# Designing a minibinder against SixA

Our target was the bacterial phosphohistidine phosphatase SixA.

Target sequence: MLVVVRHTLYLLRHAKSSWDDPELSDRARPLAKRGRRAVALLGEHLRETAVAPDLVLCSSAVRAVETLEGVRDGLPPGVAVEIEDDLYSADAAALLERLRALREAVGSVMLVGHNPELEELAGELAGGGDPDARARVAAKYPTGGLATLAFEGTWRRLDRHDATLEAFAVPRELGR

Starting binder sequence: MKKLKRAKVEVFKDGRKIFTIDKEFDEDKSAKSISADITKIDVDVRVFKNEEDGSYYVKNLDEDGFEINLTVE

Here is the predicted structure of the unmutated complex.
Amino acid sequence: MLVVVRHTLYLLRHAKSSWDDPELSDRARPLAKRGRRAVALLGEHLRETAVAPDLVLCSSAVRAVETLEGVRDGLPPGVAVEIEDDLYSADAAALLERLRALREAVGSVMLVGHNPELEELAGELAGGGDPDARARVAAKYPTGGLATLAFEGTWRRLDRHDATLEAFAVPRELGR
Amino acid sequence: MKKLKRAKVEVFKDGRKIFTIDKEFDEDKSAKSISADITKIDVDVRVFKNEEDGSYYVKNLDEDGFEINLTVE
């Protein structure tokens, strides 16, 4: 019996960061007040749409960690989380290699990271999907943006155009 | 041979300079490379090159009040 494996990839760009403290390094910049409000809306959205990754990979940047902490109540209790320094400096190719290294038993993953690499990765992997969602990602992938991509096959063989962009949610549209 | 362009970029928030670049870029990818560098610090700006006259311009996609000064030679 041939089993077709479907994987889901959630790409979450961290919420709006603060520039209020000029003494902080870039890695240490926290969320802005507007960013903290956005993660509350995102958390409700994750719960309402039953987003349930098996694993969360998160950049070690403070703004990424704070984004994850802010949406955590919308995720399954006890979800596995890995905070990785390498995700702070990654480009799109490095992110793809990280995804290719996932154990195949991981059915779905959420990656909490940064632009431009998240925007580039989403655009490179999407070979199809809702035309409006694809156009929105190409136009602007804002802070707090959440792209949902799905593909059939293995993480190891994931490549350009293999995924379908199923959804793109942005915080500004969630609080309406 | 690749042709290089020198770009100076200054980014301001509330009158304070928060970021600067002054370096050379590959001419063929300079607009993309500059855009990527600015975006990496969470300032959502796109830099474009006008194909007809070779001039550069910026489109600010960020809702915050960043000011961008760009010079390319």

Every structure and outcome I describe was predicted by computation, and none was measured.

1. The first design changed binder Lys40 to Asn and Arg46 to Lys. Relative to the starting sequence, this made a far poorer predicted binder. Lys40, on the binder's helix, had formed a salt bridge with target Glu117, rested against Pro116 and hydrogen-bonded to the Ala90 backbone. Arg46, on the third strand, had paired with target Glu119. The variant could not be placed reliably on the target, so I had no new contacts to inspect. Losing a positive charge beside a glutamate plausibly hurt, but either replacement could have been responsible. The starting sequence remained the current lead.

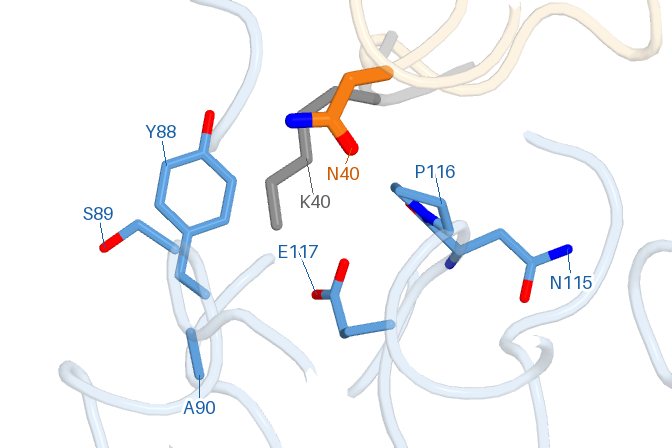
Binder Lys40 to Asn near target Ala90, Pro116 and Glu117, with the old side chain gray, the new one orange and target residues blue. Only one of the repeated predictions is pictured each time, with dashes for its possible hydrogen bonds; the text goes by what most predictions agree on, which may be fewer bonds.

2. For the variant with Ile41 to Tyr, on the binder's helix, the predicted affinity improved. Isoleucine had leaned on target Trp19 while its backbone hydrogen-bonded to target Arg29. Tyrosine kept the tryptophan contact without that hydrogen bond, and binder Phe19 now reached Trp19 too. My inference was that a cluster of aromatic rings suited the broad face of the tryptophan. This design became the current lead.

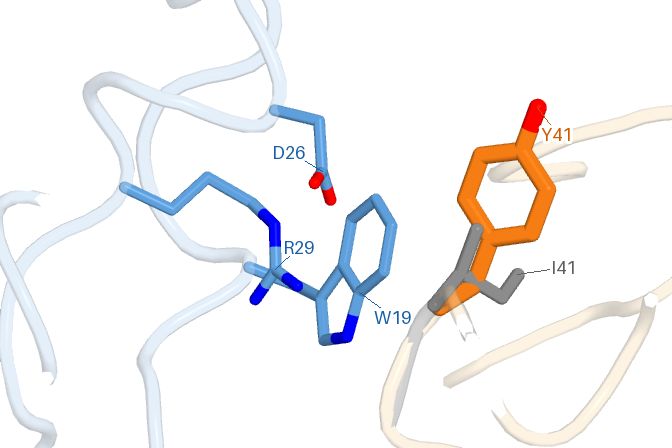
Binder Ile41 to Tyr, with target Trp19, Asp26 and Arg29.

3. Next came binder Arg16 to Leu with Arg46 to Tyr, which I read as a large loss for predicted binding. Arg16, on the second strand, had hydrogen-bonded to the backbone of target Trp19, whereas leucine found no lasting partner. Arg46 had paired with target Glu119 and bonded to the backbones of Ala138 and Ala139, whereas tyrosine only grazed Glu119. Neither newcomer could reproduce arginine's charge and spread of hydrogen-bond donors, which probably explained the result. Both were dropped.

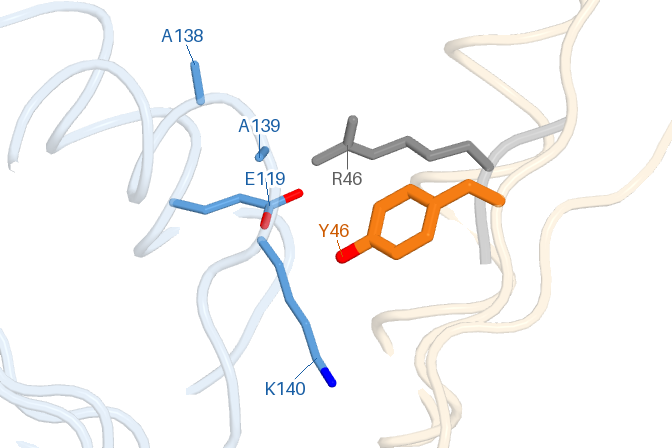
Binder Arg46 to Tyr, with target Glu119, Ala138 and Ala139.

4. Relative to the current lead, binder Ala36 to Asp, Lys40 to Arg and Phe66 to Tyr together made a better predicted binder. On the helix, Asp36 settled against target Pro116, which alanine had only brushed, although it brought a like charge near Glu120. Arg40 kept lysine's contacts with target Pro116 and Glu117 but gave up a hydrogen bond to the Tyr88 backbone. In a loop, Tyr66 traded contact with target Trp19 for a hydrogen bond to Lys16. Binder Lys32 also gained a salt bridge to target Glu120, perhaps offsetting the repulsion, and binder Tyr41 reached target Asp26. I could not credit any single replacement, and all three were carried forward.

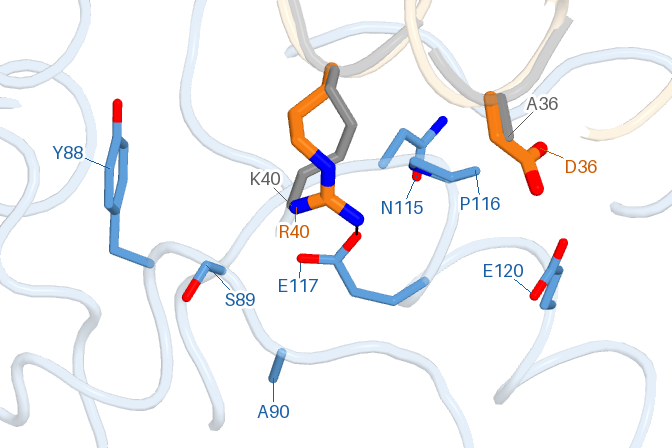
Binder Lys40 to Arg and Ala36 to Asp, with target Pro116, Glu117 and Glu120.

5. With binder Ile18 to Leu and Tyr41 to Lys, the computed affinity held roughly steady. Both positions, on the second strand and the helix respectively, still touched target Trp19. Position 41 lost its contact with target Asp26, and binder Asp42 lost its salt bridge to target Arg13. Lysine's long hydrocarbon stem may have stood in for the ring, suggesting that an aromatic residue was not essential there. The current lead kept Ile18 and Tyr41.

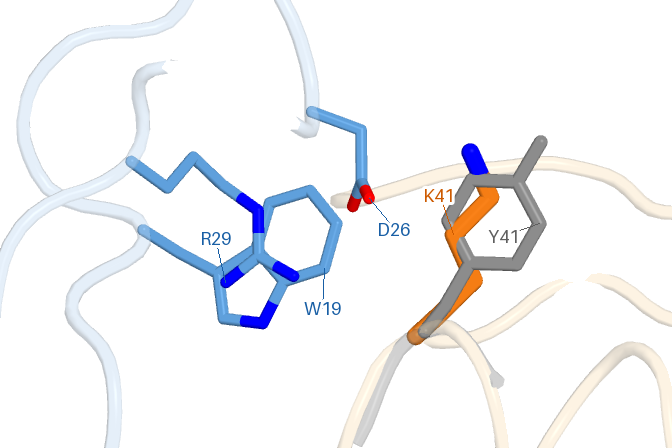
Binder Tyr41 to Lys, with target Trp19, Asp26 and Arg29.

6. The way I saw it, binder Ser30 to Leu with Gly65 to Pro was a gain for predicted binding. Neither position 30, on the helix, nor position 65, in a loop, made a lasting target contact before or after. Elsewhere, binder Lys13 met target Trp19, and the backbone of binder Arg40 bonded to target Arg63. Binder Asp42 came to rest against target Lys16 while losing bonds to His14, Arg29 and Arg63. These shifts offered no clear explanation. Leucine favors helices and proline stiffens loops, so the pair may have steadied the binder's shape. This design became the current lead.

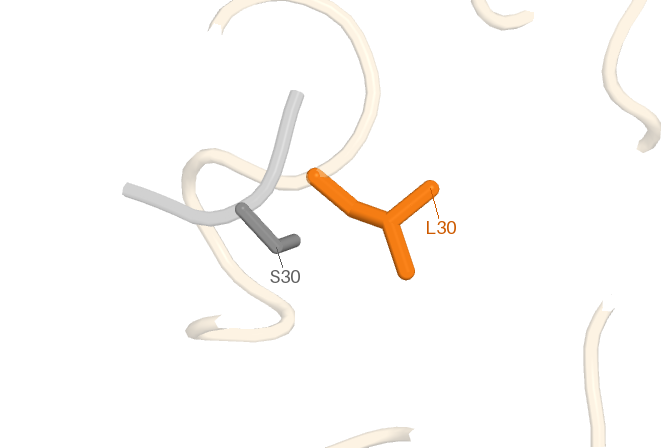
Binder Ser30 to Leu, with no target residue near enough to be drawn.

7. Compared with the current lead, Val43 to Phe in a binder loop made a poorer predicted binder. Valine had only skimmed target Lys16 and Trp19. Phenylalanine pressed against Trp19, but binder Lys13 and Ile18 lost touch with that residue, and binder Arg16 lost its hydrogen bond to the Trp19 backbone. The bulky ring seemed to have crowded out the tryptophan's existing partners, and Val43 stayed.

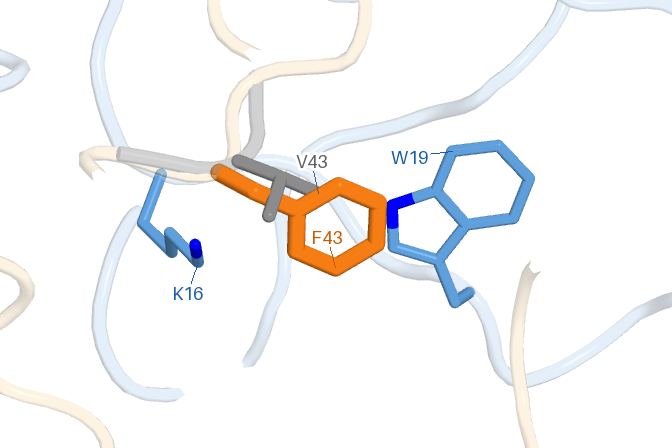
Binder Val43 to Phe, with target Lys16 and Trp19.

8. For the design with Asp44 to Phe and Leu61 to Pro, both in binder loops, the modelled affinity declined sharply. Asp44 had formed a salt bridge with target Arg13, while phenylalanine lay against target Lys140 instead. Leu61 had held Lys140 through packing and a backbone hydrogen bond, and proline kept neither. The missing charge, proline's constrained backbone, or both could have done the damage. Neither replacement was kept.

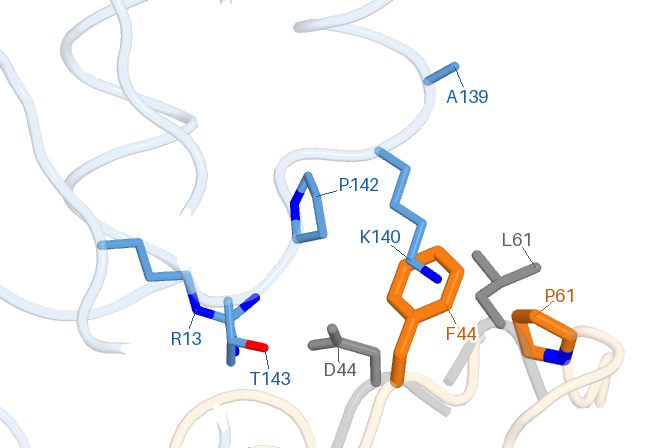
Binder Asp44 to Phe and Leu61 to Pro, with target Arg13 and Lys140.

9. Binder Ile18 to Leu, Glu63 to Tyr and Asp64 to Asn amounted, in my reading, to a loss for predicted binding. Leu18 preserved the contact with target Trp19. The loop residues Glu63 and Asp64 had both formed salt bridges with target Arg34. Now Tyr63 lay against target Arg172, and Asn64 hardly reached Lys16 or Arg34. I suspected that neutralizing an acidic loop facing basic residues was the cost, though the replacements were not tested separately. The current lead stood.

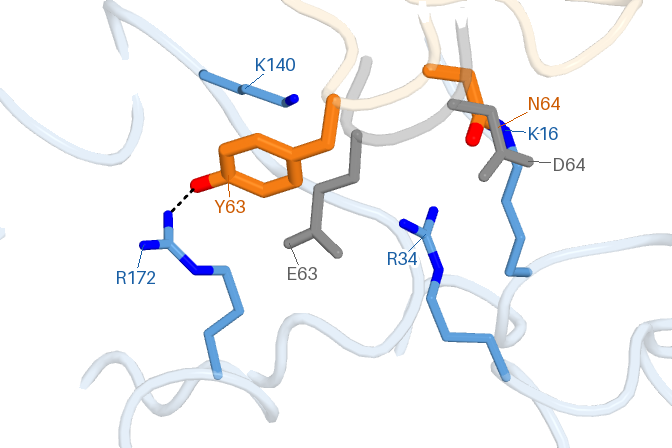
Binder Glu63 to Tyr and Asp64 to Asn, with target Lys16, Arg34 and Arg172.

10. Against the current lead, Asp36 to Trp and Arg40 to Asp on the binder's helix made a far poorer predicted binder. Both original residues had rested on target Pro116, and Arg40 had paired with Glu117. No dependable bound arrangement emerged for the variant. An aspartate facing Glu117 would be expected to repel it, and tryptophan may have been too large beside Pro116. As in the first design, the charge at position 40 was removed alongside another change, so its role remained an inference. Both replacements were discarded.

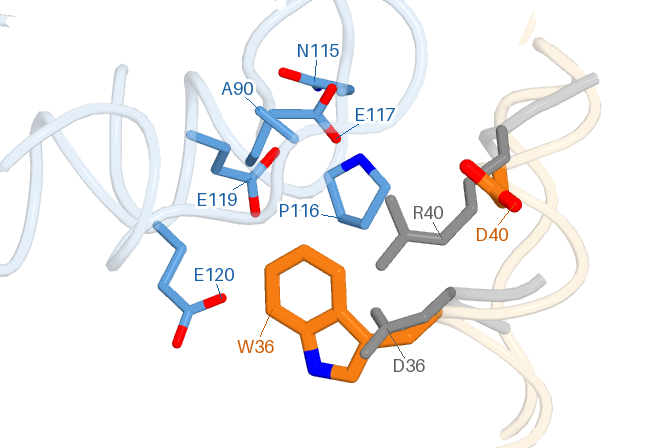
Binder Arg40 to Asp and Asp36 to Trp, with target Pro116, Glu117 and Glu120.

11. With binder Asp42 to Tyr, Asp44 to Val and Leu61 to Glu, all in loops, the predicted affinity fell steeply. Asp42 had formed salt bridges with target Arg13 and Lys16, touched His14 and hydrogen-bonded to Ser17. Asp44 had also paired with Arg13, and Leu61 had held target Lys140. The variant's position on the target was too uncertain to give contacts. Taking both carboxylates away from such a basic site seemed the likeliest cause, and the current lead was unchanged.

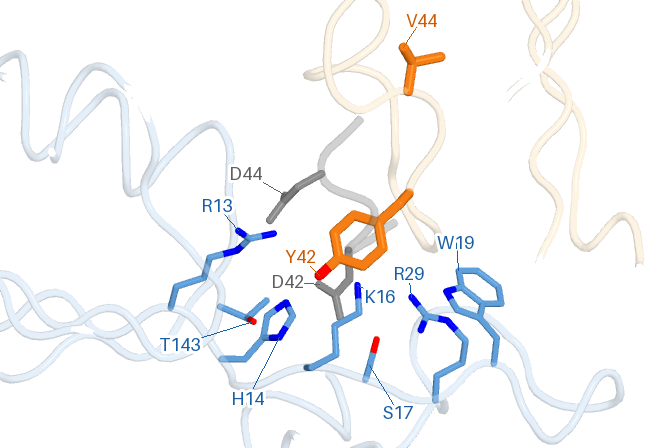
Binder Asp42 to Tyr and Asp44 to Val, laid onto the earlier design's pose, with target Arg13, His14, Lys16 and Ser17.

12. To my eye, binder Asp44 to Thr on its own was a loss for computed binding. Threonine still reached target Arg13, but through a hydrogen bond in place of the salt bridge. Farther away, binder Thr39 slipped off target Pro116, and binder Arg40 lost its backbone bond to target Arg63. This isolated replacement suggested that a neutral polar group could not fully substitute for the negative charge. Asp44 was retained.

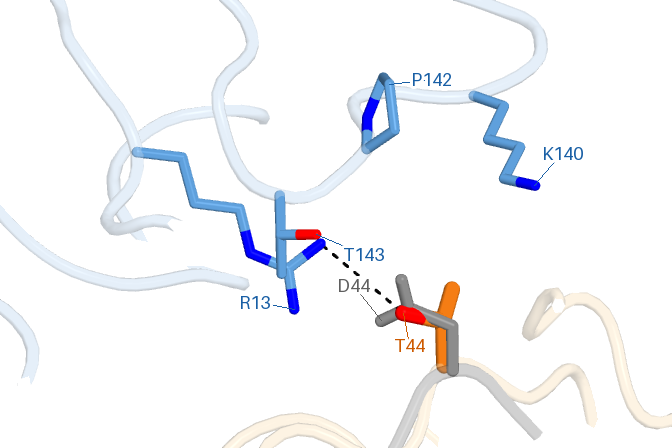
Binder Asp44 to Thr, with target Arg13, Lys140, Pro142 and Thr143.

13. Relative to the current lead, Phe19 to Gly on the binder's second strand gave a weaker predicted binder. The ring had rested against target Trp19, while glycine made no stable contact, and nothing else at the interface changed. Lost hydrophobic packing was the simplest explanation, although glycine may also have loosened the strand. Phe19 stayed.

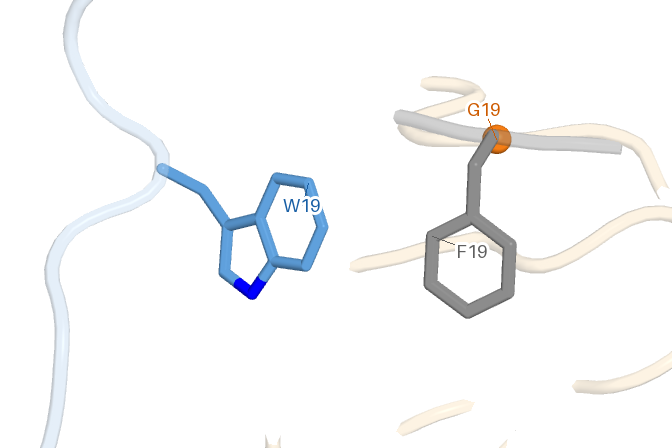
Binder Phe19 to Gly, with target Trp19.

14. For the variant with binder Ile18 to Val, Asp44 to Asn and Glu63 to Asp, the expected affinity dropped a long way. Val18 still touched target Trp19, and the shorter acid at position 63 switched from target Arg34 to Arg172. Asn44 lost the salt bridge to target Arg13 and merely brushed Lys140. Asparagine has nearly aspartate's shape without its charge, so this fitted a need for an acid at position 44, though the other replacements may have contributed. None was adopted.

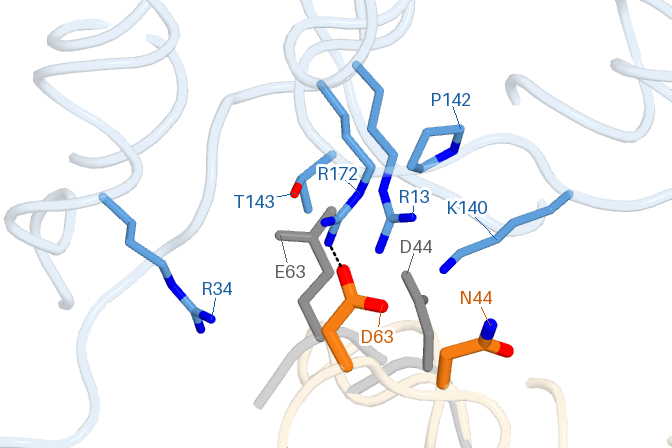
Binder Glu63 to Asp and Asp44 to Asn, with target Arg13, Arg34, Lys140 and Arg172.

15. As I saw it, binder Asp44 to Tyr alone was a large loss for predicted binding. Like phenylalanine earlier, tyrosine gave up target Arg13 and lay against Lys140. Binder Lys13 and Thr39 also lost their respective contacts with target Trp19 and Pro116. It probably cost more than threonine because it added bulk and kept no bond to Arg13. The current lead kept its aspartate.

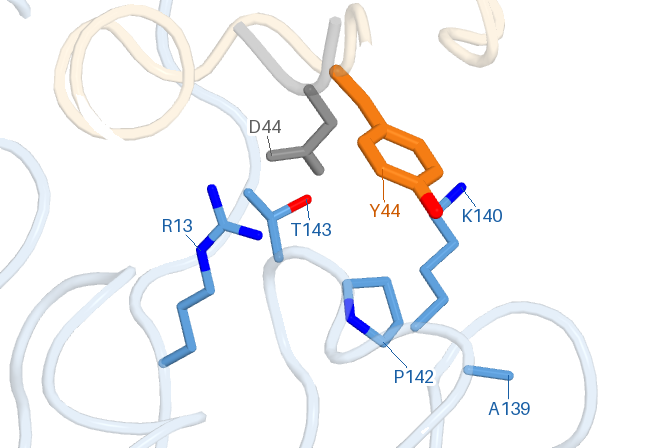
Binder Asp44 to Tyr, with target Arg13, Ala139 and Lys140.

The best design overall was the sixth, carrying Ser30 to Leu, Ala36 to Asp, Lys40 to Arg, Ile41 to Tyr, Gly65 to Pro and Phe66 to Tyr. It was predicted to bind far better than the start, with a confidently modelled interface.

Final binder sequence: MKKLKRAKVEVFKDGRKIFTIDKEFDEDKLAKSISDDITRYDVDVRVFKNEEDGSYYVKNLDEDPYEINLTVE

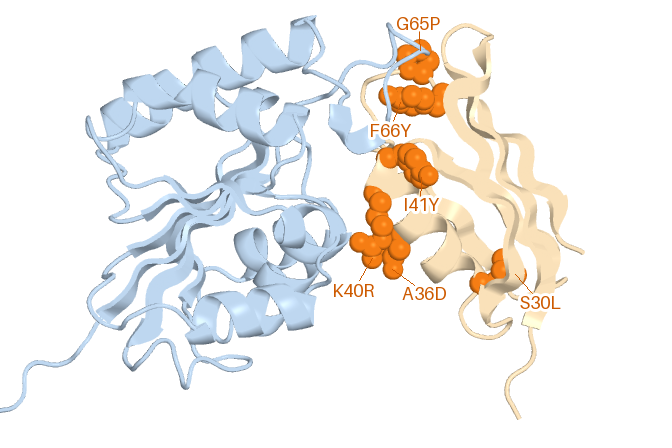
The whole final complex, with the target pale blue, the binder pale orange and the side chains that differ from the start as orange spheres.

So what did SixA want from a binder? The predictions favored acidic loops facing its basic residues: binder Asp42 against target Arg13 and Lys16, Asp44 against Arg13, and binder Asp62, Glu63 and Asp64 around target Arg34. The evidence was firmest for Asp44, since every design that replaced it fared worse. They also favored surrounding target Trp19 with binder Ile18, Phe19 and Tyr41, with some latitude at 18 and 41, while binder Arg16 bonded to its backbone.

On the helix, the predictions favored a long, positive side chain at binder position 40, lying over target Pro116 and reaching Glu117. Binder Leu61 against target Lys140 and binder Tyr66 bonded to target Lys16 belonged to the best design, as did Leu30 and Pro65 away from the contacts, though none was tested alone. The changes to avoid, on these predictions, were neutralizing the loop acids, adding a bulky ring at 43 or 44, stripping the side chain from 19, replacing Arg16 and Arg46 together with uncharged residues, and probably removing the positive charge at 40.